# Nanobody substitutions against dCTP deaminase

The target is dCTP deaminase: MVASTDVLDGIVHEPTQTEGRGVDLTVSEVYEITGPGRVDFGGGELEAAELSPHESGKRNADDDYEWWTLDAGQYLLEYNESIAAEAATVTLQTRDELLARGAFHPTLRLTTLDRVPLSVGGAGLTLKENARVSTVVDIER

The starting nanobody, numbered sequentially rather than by an antibody scheme: QVQLQESGGGLVQPGGSLRLSCAASGTIRRNSLMGWYRQAPGKERELVASIAGPEYTNYAESVEGRFTISRDNVKNTLYLQMNSLKPEDTAMYYCRDYKTNSWGQGTQVTVSS

In silico complex, binder last:
């Protein structure tokens, strides 16, 4: 079953992103967590973590694209895409190609595509600008 | 923060061509997603075309084959080449930077005999 792209805004290239078992989402920014947050029971003492954009760079001087070079650790992904349809809930999984290369995030059910955590394994990972990193596998309206 | 300024609109006959430009003041990532939208009177704003890298473009079905989106990262400028224009293409055209959700003020395109 292939999820529909009509609930998403900011699709980079529809034919490429719909080749597989769902709609692949693309990375626009990678963040490092540079200071701790706080989580409570009641909600009145919540505090956001401090974030800093991870710098990208060219692999070769003549390249047209930059890459994020990520050491092992925890990051936050920001997507080019957002949920445009009111009250839509998407099920989001790590793209299979990312899993095969030692990085993952939880399967999530989301009504908004806020930043999503990414755990990067011990060998690290390189991500190209606009790399496909997650897959929407189901949409509930 | 990014500021966007559209230009190149105007009055053109059916079958004619126009090239819209969107100059950005501020830093835009080279291969970030950018797009052109349009809004005709009484209608919702709709996506016309978008581009992320030089090879990744999307087009609305109504303009595919007639319009070409491109960007010049040196000049920090987004373009829309519009060929074979039709009266249905009459609208205010807006440039968008998706990352900052920034919009320009628009440039009017009017296709009329």
């Amino acid at each position: 079953m292939v999820a529909s792209t009509d609930v998403l805004d900011g699709i980079v290239h529809e034919p490429t992103q719909t080749e597989g078992r769902g709609v692949d989402l693309t990375v626009s920014e990678v963040y490092e967590i540079t200071g701790p947050g706080r989580v409570d029971f009641g909600g009145g003492e919540l505090e956001a973590a401090e974030l800093s954009p991870h710098e990208s760079g060219k692999r070769n001087a003549d390249d047209d694209y930059e890459w994020w070079t990520l050491d092992a650790g925890q990051y936050l992904l920001e997507y080019n895409e957002s949920i445009a349809a009111e009250a839509a809930t998407v099920t989001l999984q790590t793209r299979d190609e990312l899993l095969a290369r030692g990085a993952f995030h939880p399967t999530l059910r989301l009504t908004t595509l806020d930043r999503v955590p990414l755990s990067v394994g011990g060998a690290g990972l390189t991500l190209k600008e606009n790399a496909r990193v997650s897959t929407v596998v189901d949409i509930e309206r | 923060q990014v500021q966007l300024q559209e230009s190149g609109g105007g009055l053109v006959q059916p079958g004619g061509s126009l090239r819209l430009s969107c100059a950005a003041s501020g830093t835009i990532r080279r291969n970030s997603l950018m797009g052109w939208y349009r809004q005709a009177p009484g209608k919702e704003r709709e996506l016309v075309a978008s581009i992320a890298g030089p090879e990744y473009t999307n087009y609305a079905e109504s303009v595919e084959g007639r319009f070409t989106i491109s960007r010049d990262n040196v000049k920090n400028t987004l373009y829309l080449q519009m060929n074979s224009l039709k009266p249905e293409d009459t609208a205010m055209y807006y440039c968008r930077d998706y990352k900052t959700n920034s919009w320009g003020q628009g440039t009017q395109v009017t296709v009329s005999s």

All structures and binding effects described here are inferred by computation, not observed in experiments.

## Aromatic side chains and the tip of CDR2

The first mutant combines Y56→W in CDR2 with Y98→F in CDR3, and the predicted effect is roughly neutral. W56 rests against the target's H13 just as the tyrosine does, and F98 keeps the contact with target G10. In this pose, neither hydroxyl seems to matter much. The starting design remains the incumbent.

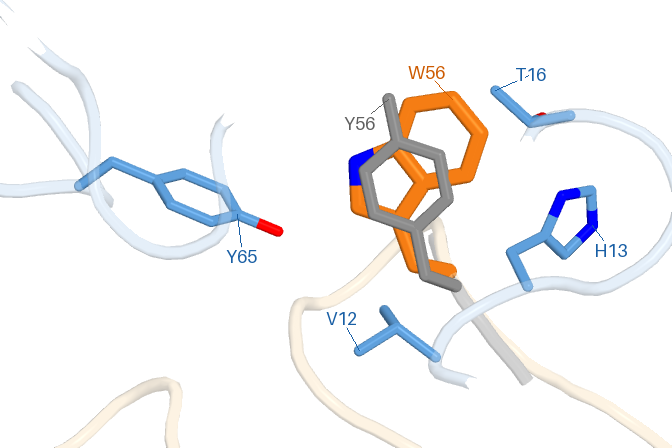
Y56→W near target V12, H13, T16 and Y65, with the old side chain in gray, the new one in orange and target residues in blue. Here and below, any dashes link polar atoms that lie close in one sampled model; the text follows the consensus of the predictions, so the two can differ.

With P54→K and E55→I, both in CDR2, predicted affinity rises. Originally P54 and E55 both lie against the target's Y65, and E55 also hydrogen-bonds to it. Now K54 reaches target D64 and forms a salt bridge, while I55 gives up the hydrogen bond but keeps the packing. In CDR1, R30 gains a salt bridge to target E66, and R29 loses its bridge to E129. Replacing an acid and adding a base plausibly suits this carboxylate-rich surface, though the substitutions cannot be credited separately here. This mutant becomes the incumbent.

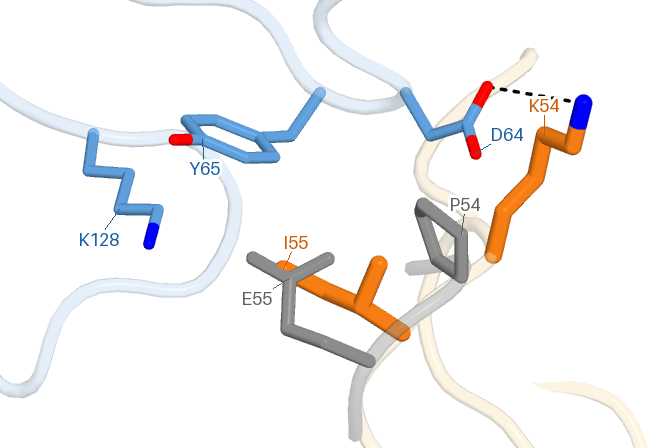
P54→K and E55→I beside target D64, Y65 and K128, with the old binder overlaid on the new pose.

## Contacts across the three loops

Pairing L33→Y in CDR1 with Y98→H in CDR3 is predicted to be strongly deleterious. In the incumbent, L33 nestles against target G10, V12 and N80, and Y98 also covers G10. The mutant has no reliable docking arrangement, so its contacts cannot be read. Tyrosine may be too bulky for the leucine's place, or histidine a poorer cover for the glycine.

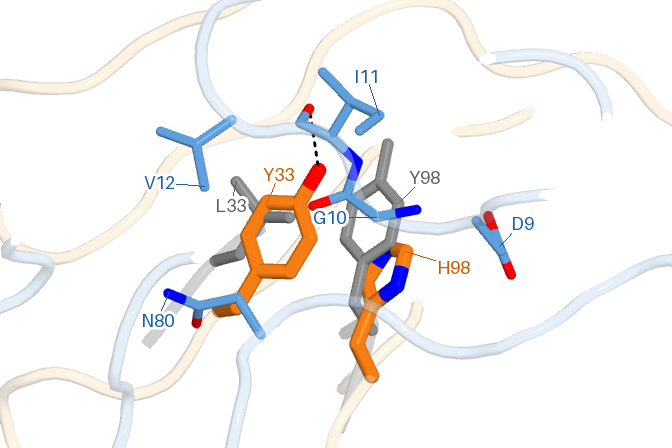
L33→Y and Y98→H, shown with target D9, G10, I11, V12 and N80.

Computed binding goes down sharply for N31→L in CDR1 together with K99→N in CDR3. The incumbent's N31 hydrogen-bonds to the backbone of target S28, and its K99 pairs with target E78. Leucine has no side-chain donor and asparagine no charge, so either loss could explain why the mutant finds no convincing placement.

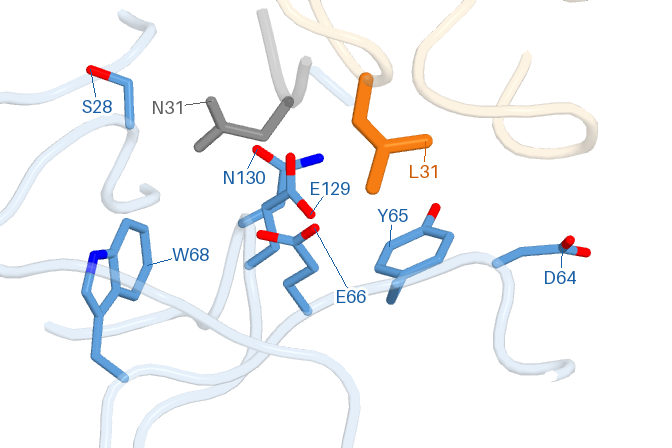
N31→L among target S28, D64, Y65, E66, W68, E129 and N130.

The next mutant carries G53→E and Y56→W in CDR2, and it is far inferior by the score. No dependable complex emerges. The binder's G53 only grazes target E129 and N130, so a glutamate there would probably bring bulk and negative charge next to another acid. The tryptophan is not cleared by its earlier tolerance, however: in this incumbent, Y56 hydrogen-bonds to target K128 and lies against N130, a different setting from before.

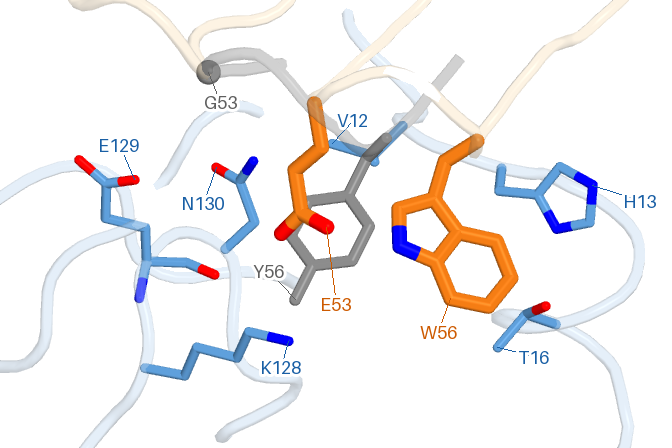
G53→E and Y56→W with target V12, H13, T16, K128, E129 and N130.

## CDR2 and the neighboring CDR1 positions

Reverting K54→P on its own has a negative predicted effect. The proline still touches target D64 but cannot form a salt bridge. CDR1 also rearranges: R29 picks up a bridge to target E129 as R30 loses one, and N31 lets go of the S28 backbone. This single substitution shows that the lysine contributes, probably through its charge. K54 stays.

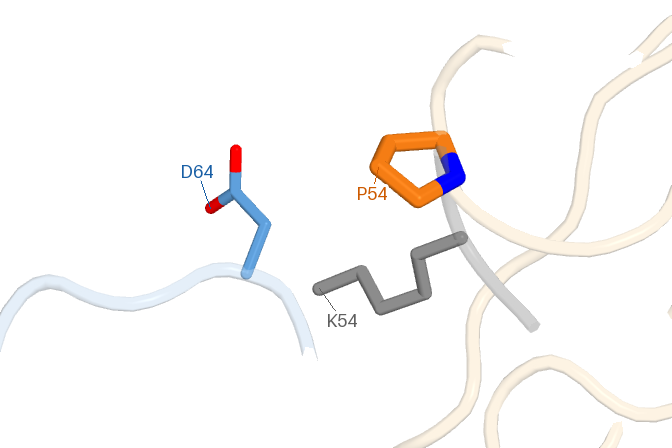
K54→P next to target D64.

L33→V is a small change in CDR1, yet predicted affinity falls steeply. Valine retains the contact with target N80 but no longer meets G10 or V12. Both side chains are hydrophobic, so the likely difference is reach and shape: leucine spans a gap that the shorter, β-branched valine cannot.

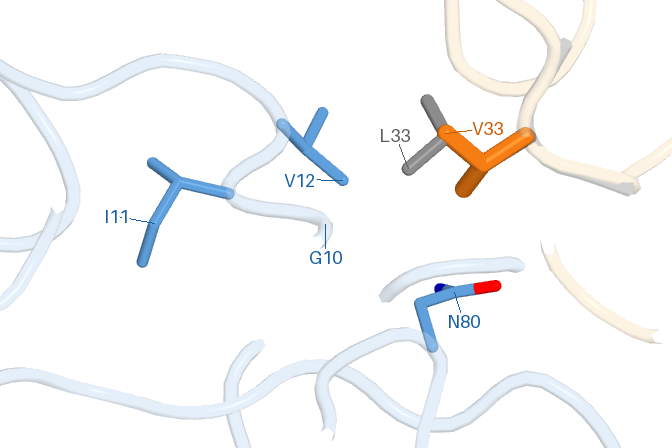
L33→V with target G10, I11, V12 and N80.

A mutant with I55→E in CDR2 and N101→D in CDR3 is inferior by the score. Unlike the isoleucine, which leans on target Y65, E55 makes no lasting contact, and position 101 makes none before or after. The binder shifts, and its R30 loses the salt bridge to target E66. Extra negative charge is a plausible liability against this acidic surface, but the cost cannot be assigned to either substitution alone.

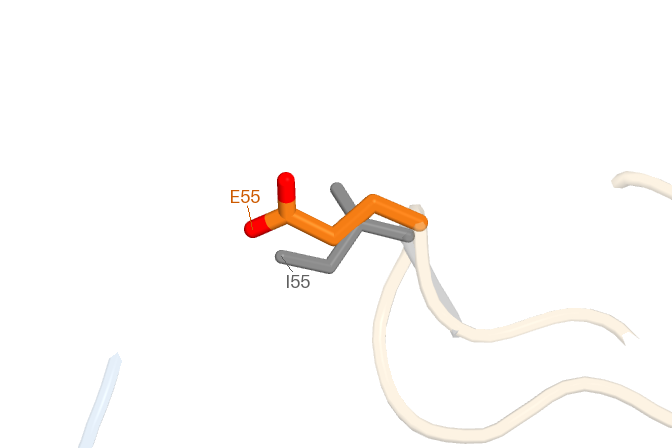
I55→E with the old binder overlaid on the new pose and no target residue near enough to draw.

For R29→G in CDR1 combined with Y56→Q in CDR2, the predicted effect is strongly negative. The incumbent's R29 hydrogen-bonds to target S28 and pairs with the acids E29 and E78, none of which a glycine's absent side chain can do. Glutamine also removes the ring that rests on target N130. The mutant cannot be placed with confidence, and either substitution may be responsible.

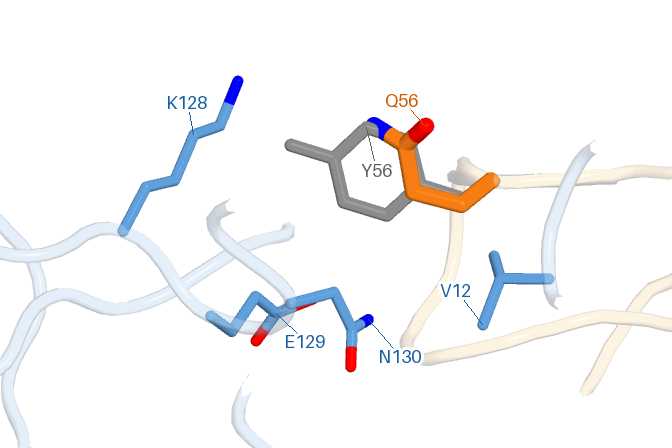
Y56→Q near target V12, K128, E129 and N130.

When A52→V accompanies K54→P in CDR2, computed binding goes down a long way. V52 touches target V12 as the alanine does, while P54 lacks the salt bridge and only brushes D64. The binder's N31 moves from the backbone of target S28 to that of D64, and Y56 leaves N130. Since the proline alone costs less, valine appears to add a penalty, perhaps by crowding a place that fits a methyl group.

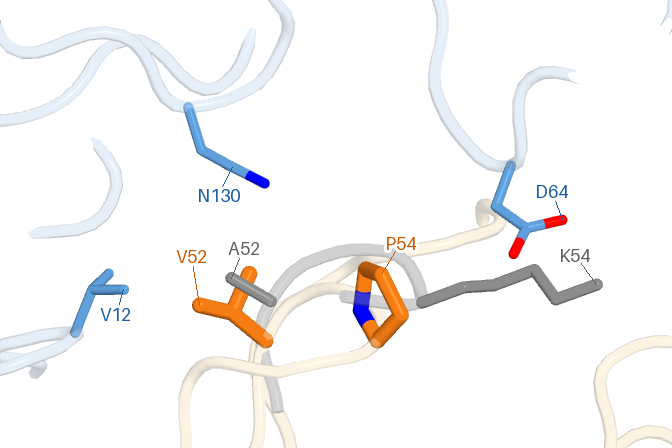
A52→V and K54→P with target V12, D64 and N130.

## CDR1 and the flanks of CDR2

N31→Q, alone in CDR1, is predicted to be beneficial. Glutamine preserves the asparagine's hydrogen bond to the target S28 backbone, its packing on E129 and its main-chain hydrogen bond to N130. It adds a hydrogen bond to target E29 and packing against W68, while the binder's R29 gives up some packing on E29. The extra methylene seems to carry the same amide far enough to meet new partners. This mutant takes over as the incumbent.

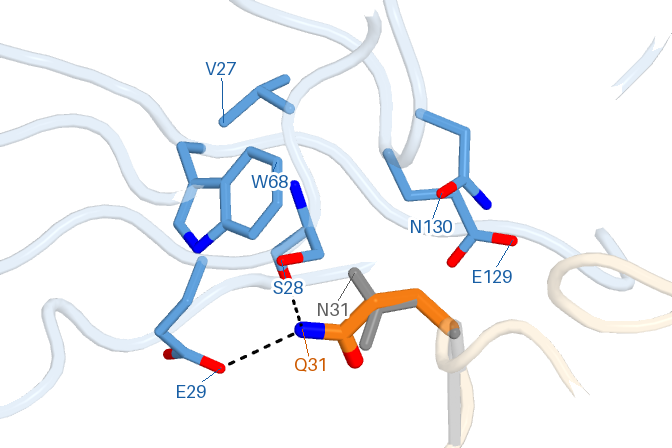
N31→Q among target V27, S28, E29, W68, E129 and N130.

Predicted affinity falls heavily with S50→E and N58→Y in CDR2. The binder's S50 is only just in contact with target V12, and N58 is similarly marginal at V12 and H13. The mutant yields no trustworthy pose. With so little contact to lose, added bulk or the glutamate's charge is the more likely trouble.

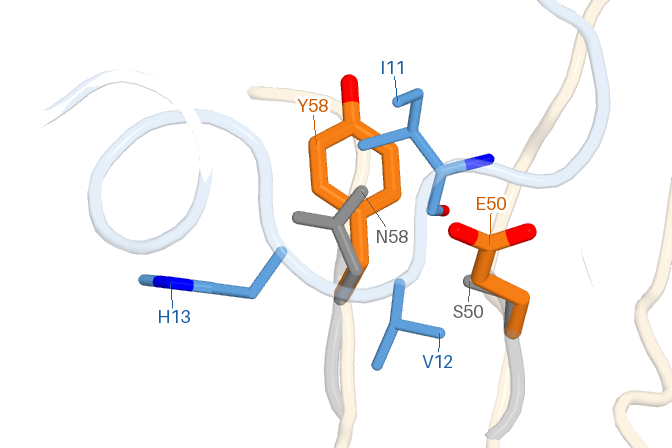
S50→E and N58→Y near target I11, V12 and H13, with the mutant overlaid on the incumbent's pose.

Q31→S and L33→S, made together in CDR1, are predicted to be highly deleterious. No well-defined binding mode remains. Serine is probably too short to span target S28, E29 and W68 as Q31 does, and too small and polar to replace L33 against G10 and N80. That agrees with the length preferences already seen at both positions.

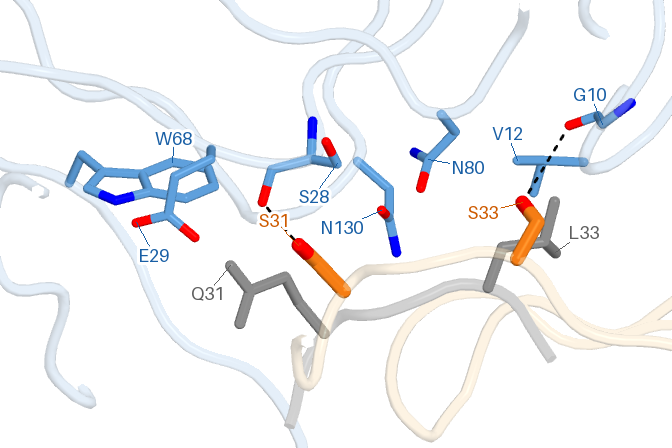
Q31→S and L33→S with target G10, V12, S28, E29, W68, N80 and N130.

The mutant with Q31→N in CDR1 and K54→G in CDR2 ranks far below the incumbent by the score. G54 makes no steady contact, so the salt bridge to target D64 is gone. In a shifted pose, N31 leaves target S28, E29 and W68 for Y65 and the D64 backbone, and hydrogen-bonds to E129. The binder's R30 loses its bridge to E129, and L33 comes away from N80. The new contacts resemble those of the starting design and apparently do not make up for the losses.

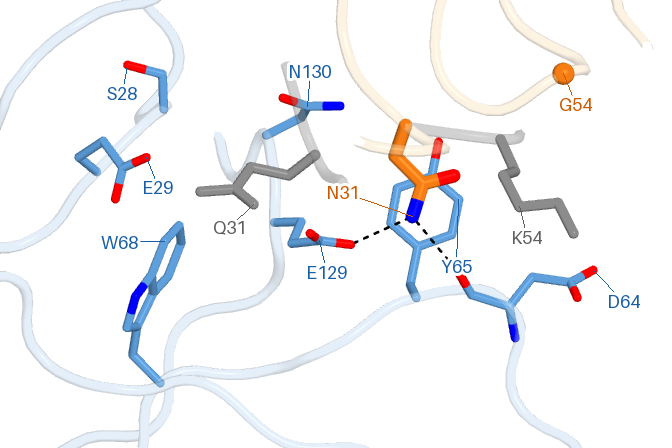
Q31→N and K54→G with target S28, E29, D64, Y65, W68, E129 and N130.

R30→S in CDR1 plus N58→V in CDR2 has a large negative predicted effect. In the incumbent, R30 bridges target E66 and E129, hydrogen-bonds to the D64 backbone and lies along Y65. Serine hardly reaches E66, and the neighboring Q31 loses its hydrogen bonds to target S28 and E29. V58 does gain packing against target H13. The missing arginine is the likelier cause, although the valine's effect is not isolated.

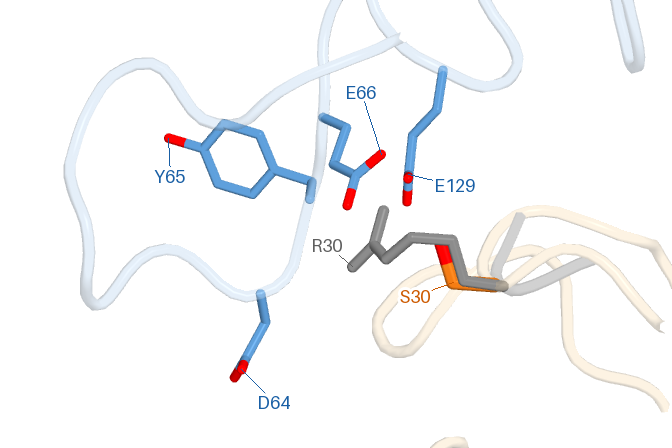
R30→S beside target D64, Y65, E66 and E129.

With M34→L in CDR1 and N58→R in CDR2, computed binding goes up. Where the asparagine only skims target V12 and H13, R58 packs against I11, hydrogen-bonds to its backbone and forms a salt bridge with the helical residue E14. Neither methionine nor leucine at position 34 touches the target consistently. The contacts therefore point to the long, positively charged arginine, though an indirect contribution from L34 remains possible. Both substitutions pass into the new incumbent.

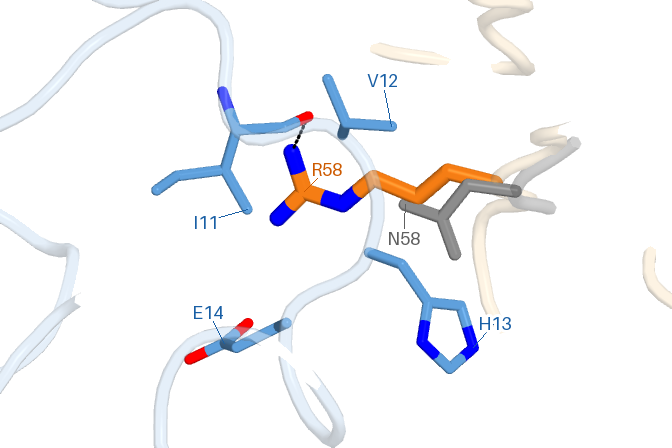
N58→R with target I11, V12, H13 and E14.

## Positions 31 and 54

Q31→N, this time alone, makes predicted affinity fall. Asparagine holds on to the target's S28 backbone, E129 and N130, but loses the hydrogen bond to E29 and the packing against W68. In CDR3, K99 also loses a hydrogen bond to the target's Y31. The result mirrors the earlier gain from glutamine and supports side-chain length as the reason. The incumbent keeps Q31.

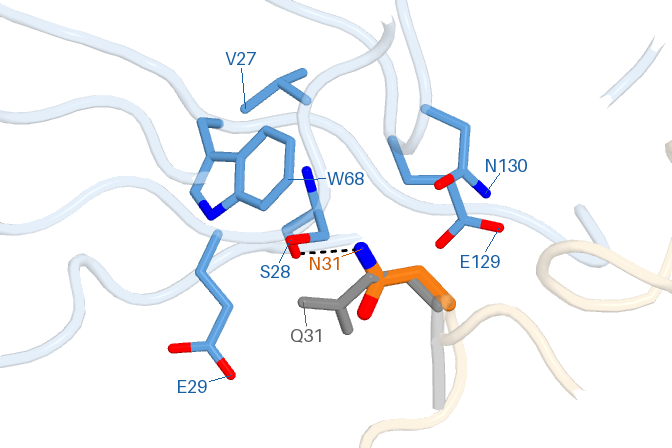
Q31→N among target V27, S28, E29, W68, E129 and N130.

K54→P in this background is predicted to be severely deleterious. The proline gives up the salt bridge to target D64 and settles against Y65, and the whole binder shifts. Its R30 turns to D64 and abandons the bridges to E66 and E129, while Q31 gains contacts with the D64 backbone and Y65. The lysine thus seems to help hold the pose: with D64 engaged from CDR2, R30 can pair with the other acids. The incumbent is unchanged.

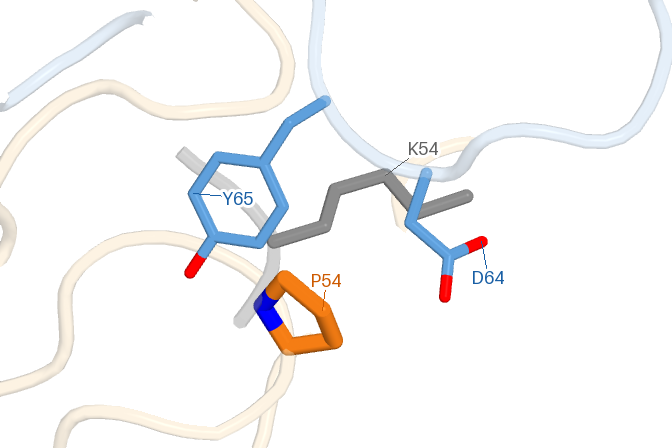
K54→P beside target D64 and Y65.

## What dCTP deaminase wants from a binder

The best design overall carries N31→Q, M34→L, P54→K, E55→I and N58→R. It is far superior to the start by the score, and its interface is predicted with confidence.

Its sequence is: QVQLQESGGGLVQPGGSLRLSCAASGTIRRQSLLGWYRQAPGKERELVASIAGKIYTRYAESVEGRFTISRDNVKNTLYLQMNSLKPEDTAMYYCRDYKTNSWGQGTQVTVSS

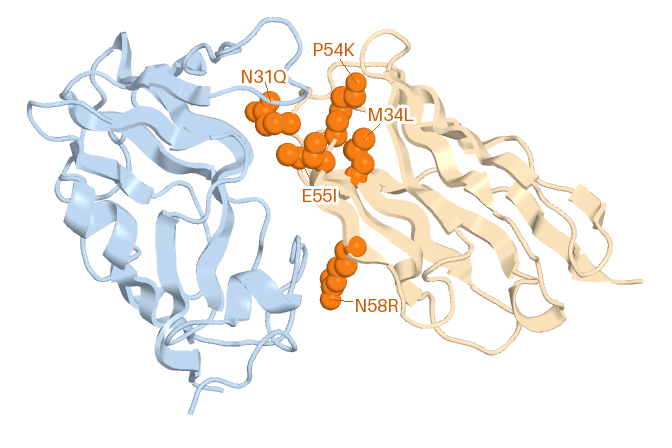
The whole final complex, with the target in pale blue, the binder in pale orange and side chains that differ from the start as orange spheres.

The predictions favor long, basic side chains facing the target's acids. Binder R29 pairs with target E29, R30 with E66 and E129, K54 with D64, R58 with E14, R96 with D9, and K99 with E78. The evidence is most direct for K54. Positions 29, 30, 58 and 99 change only alongside other substitutions, and R96 is never varied.

Between these charges, the models prefer a close fit in length. Position 31 does best with glutamine, whose amide reaches the target's S28 backbone and E29 while the side chain lies against W68 and E129. Position 33 favors leucine against target G10 and N80, and position 52 appears to suit a small alanine against V12. I55 on target Y65, Y56 on V12 and N130, and Y98 on G10 complete the packing, though their individual importance is less certain.

The predictions argue against proline at binder position 54 and against shortening Q31 or L33. More tentatively, because the evidence comes from paired substitutions, they disfavor stripping away basic residues, adding bulk at positions 50, 52 and 53, and introducing acids into CDR2.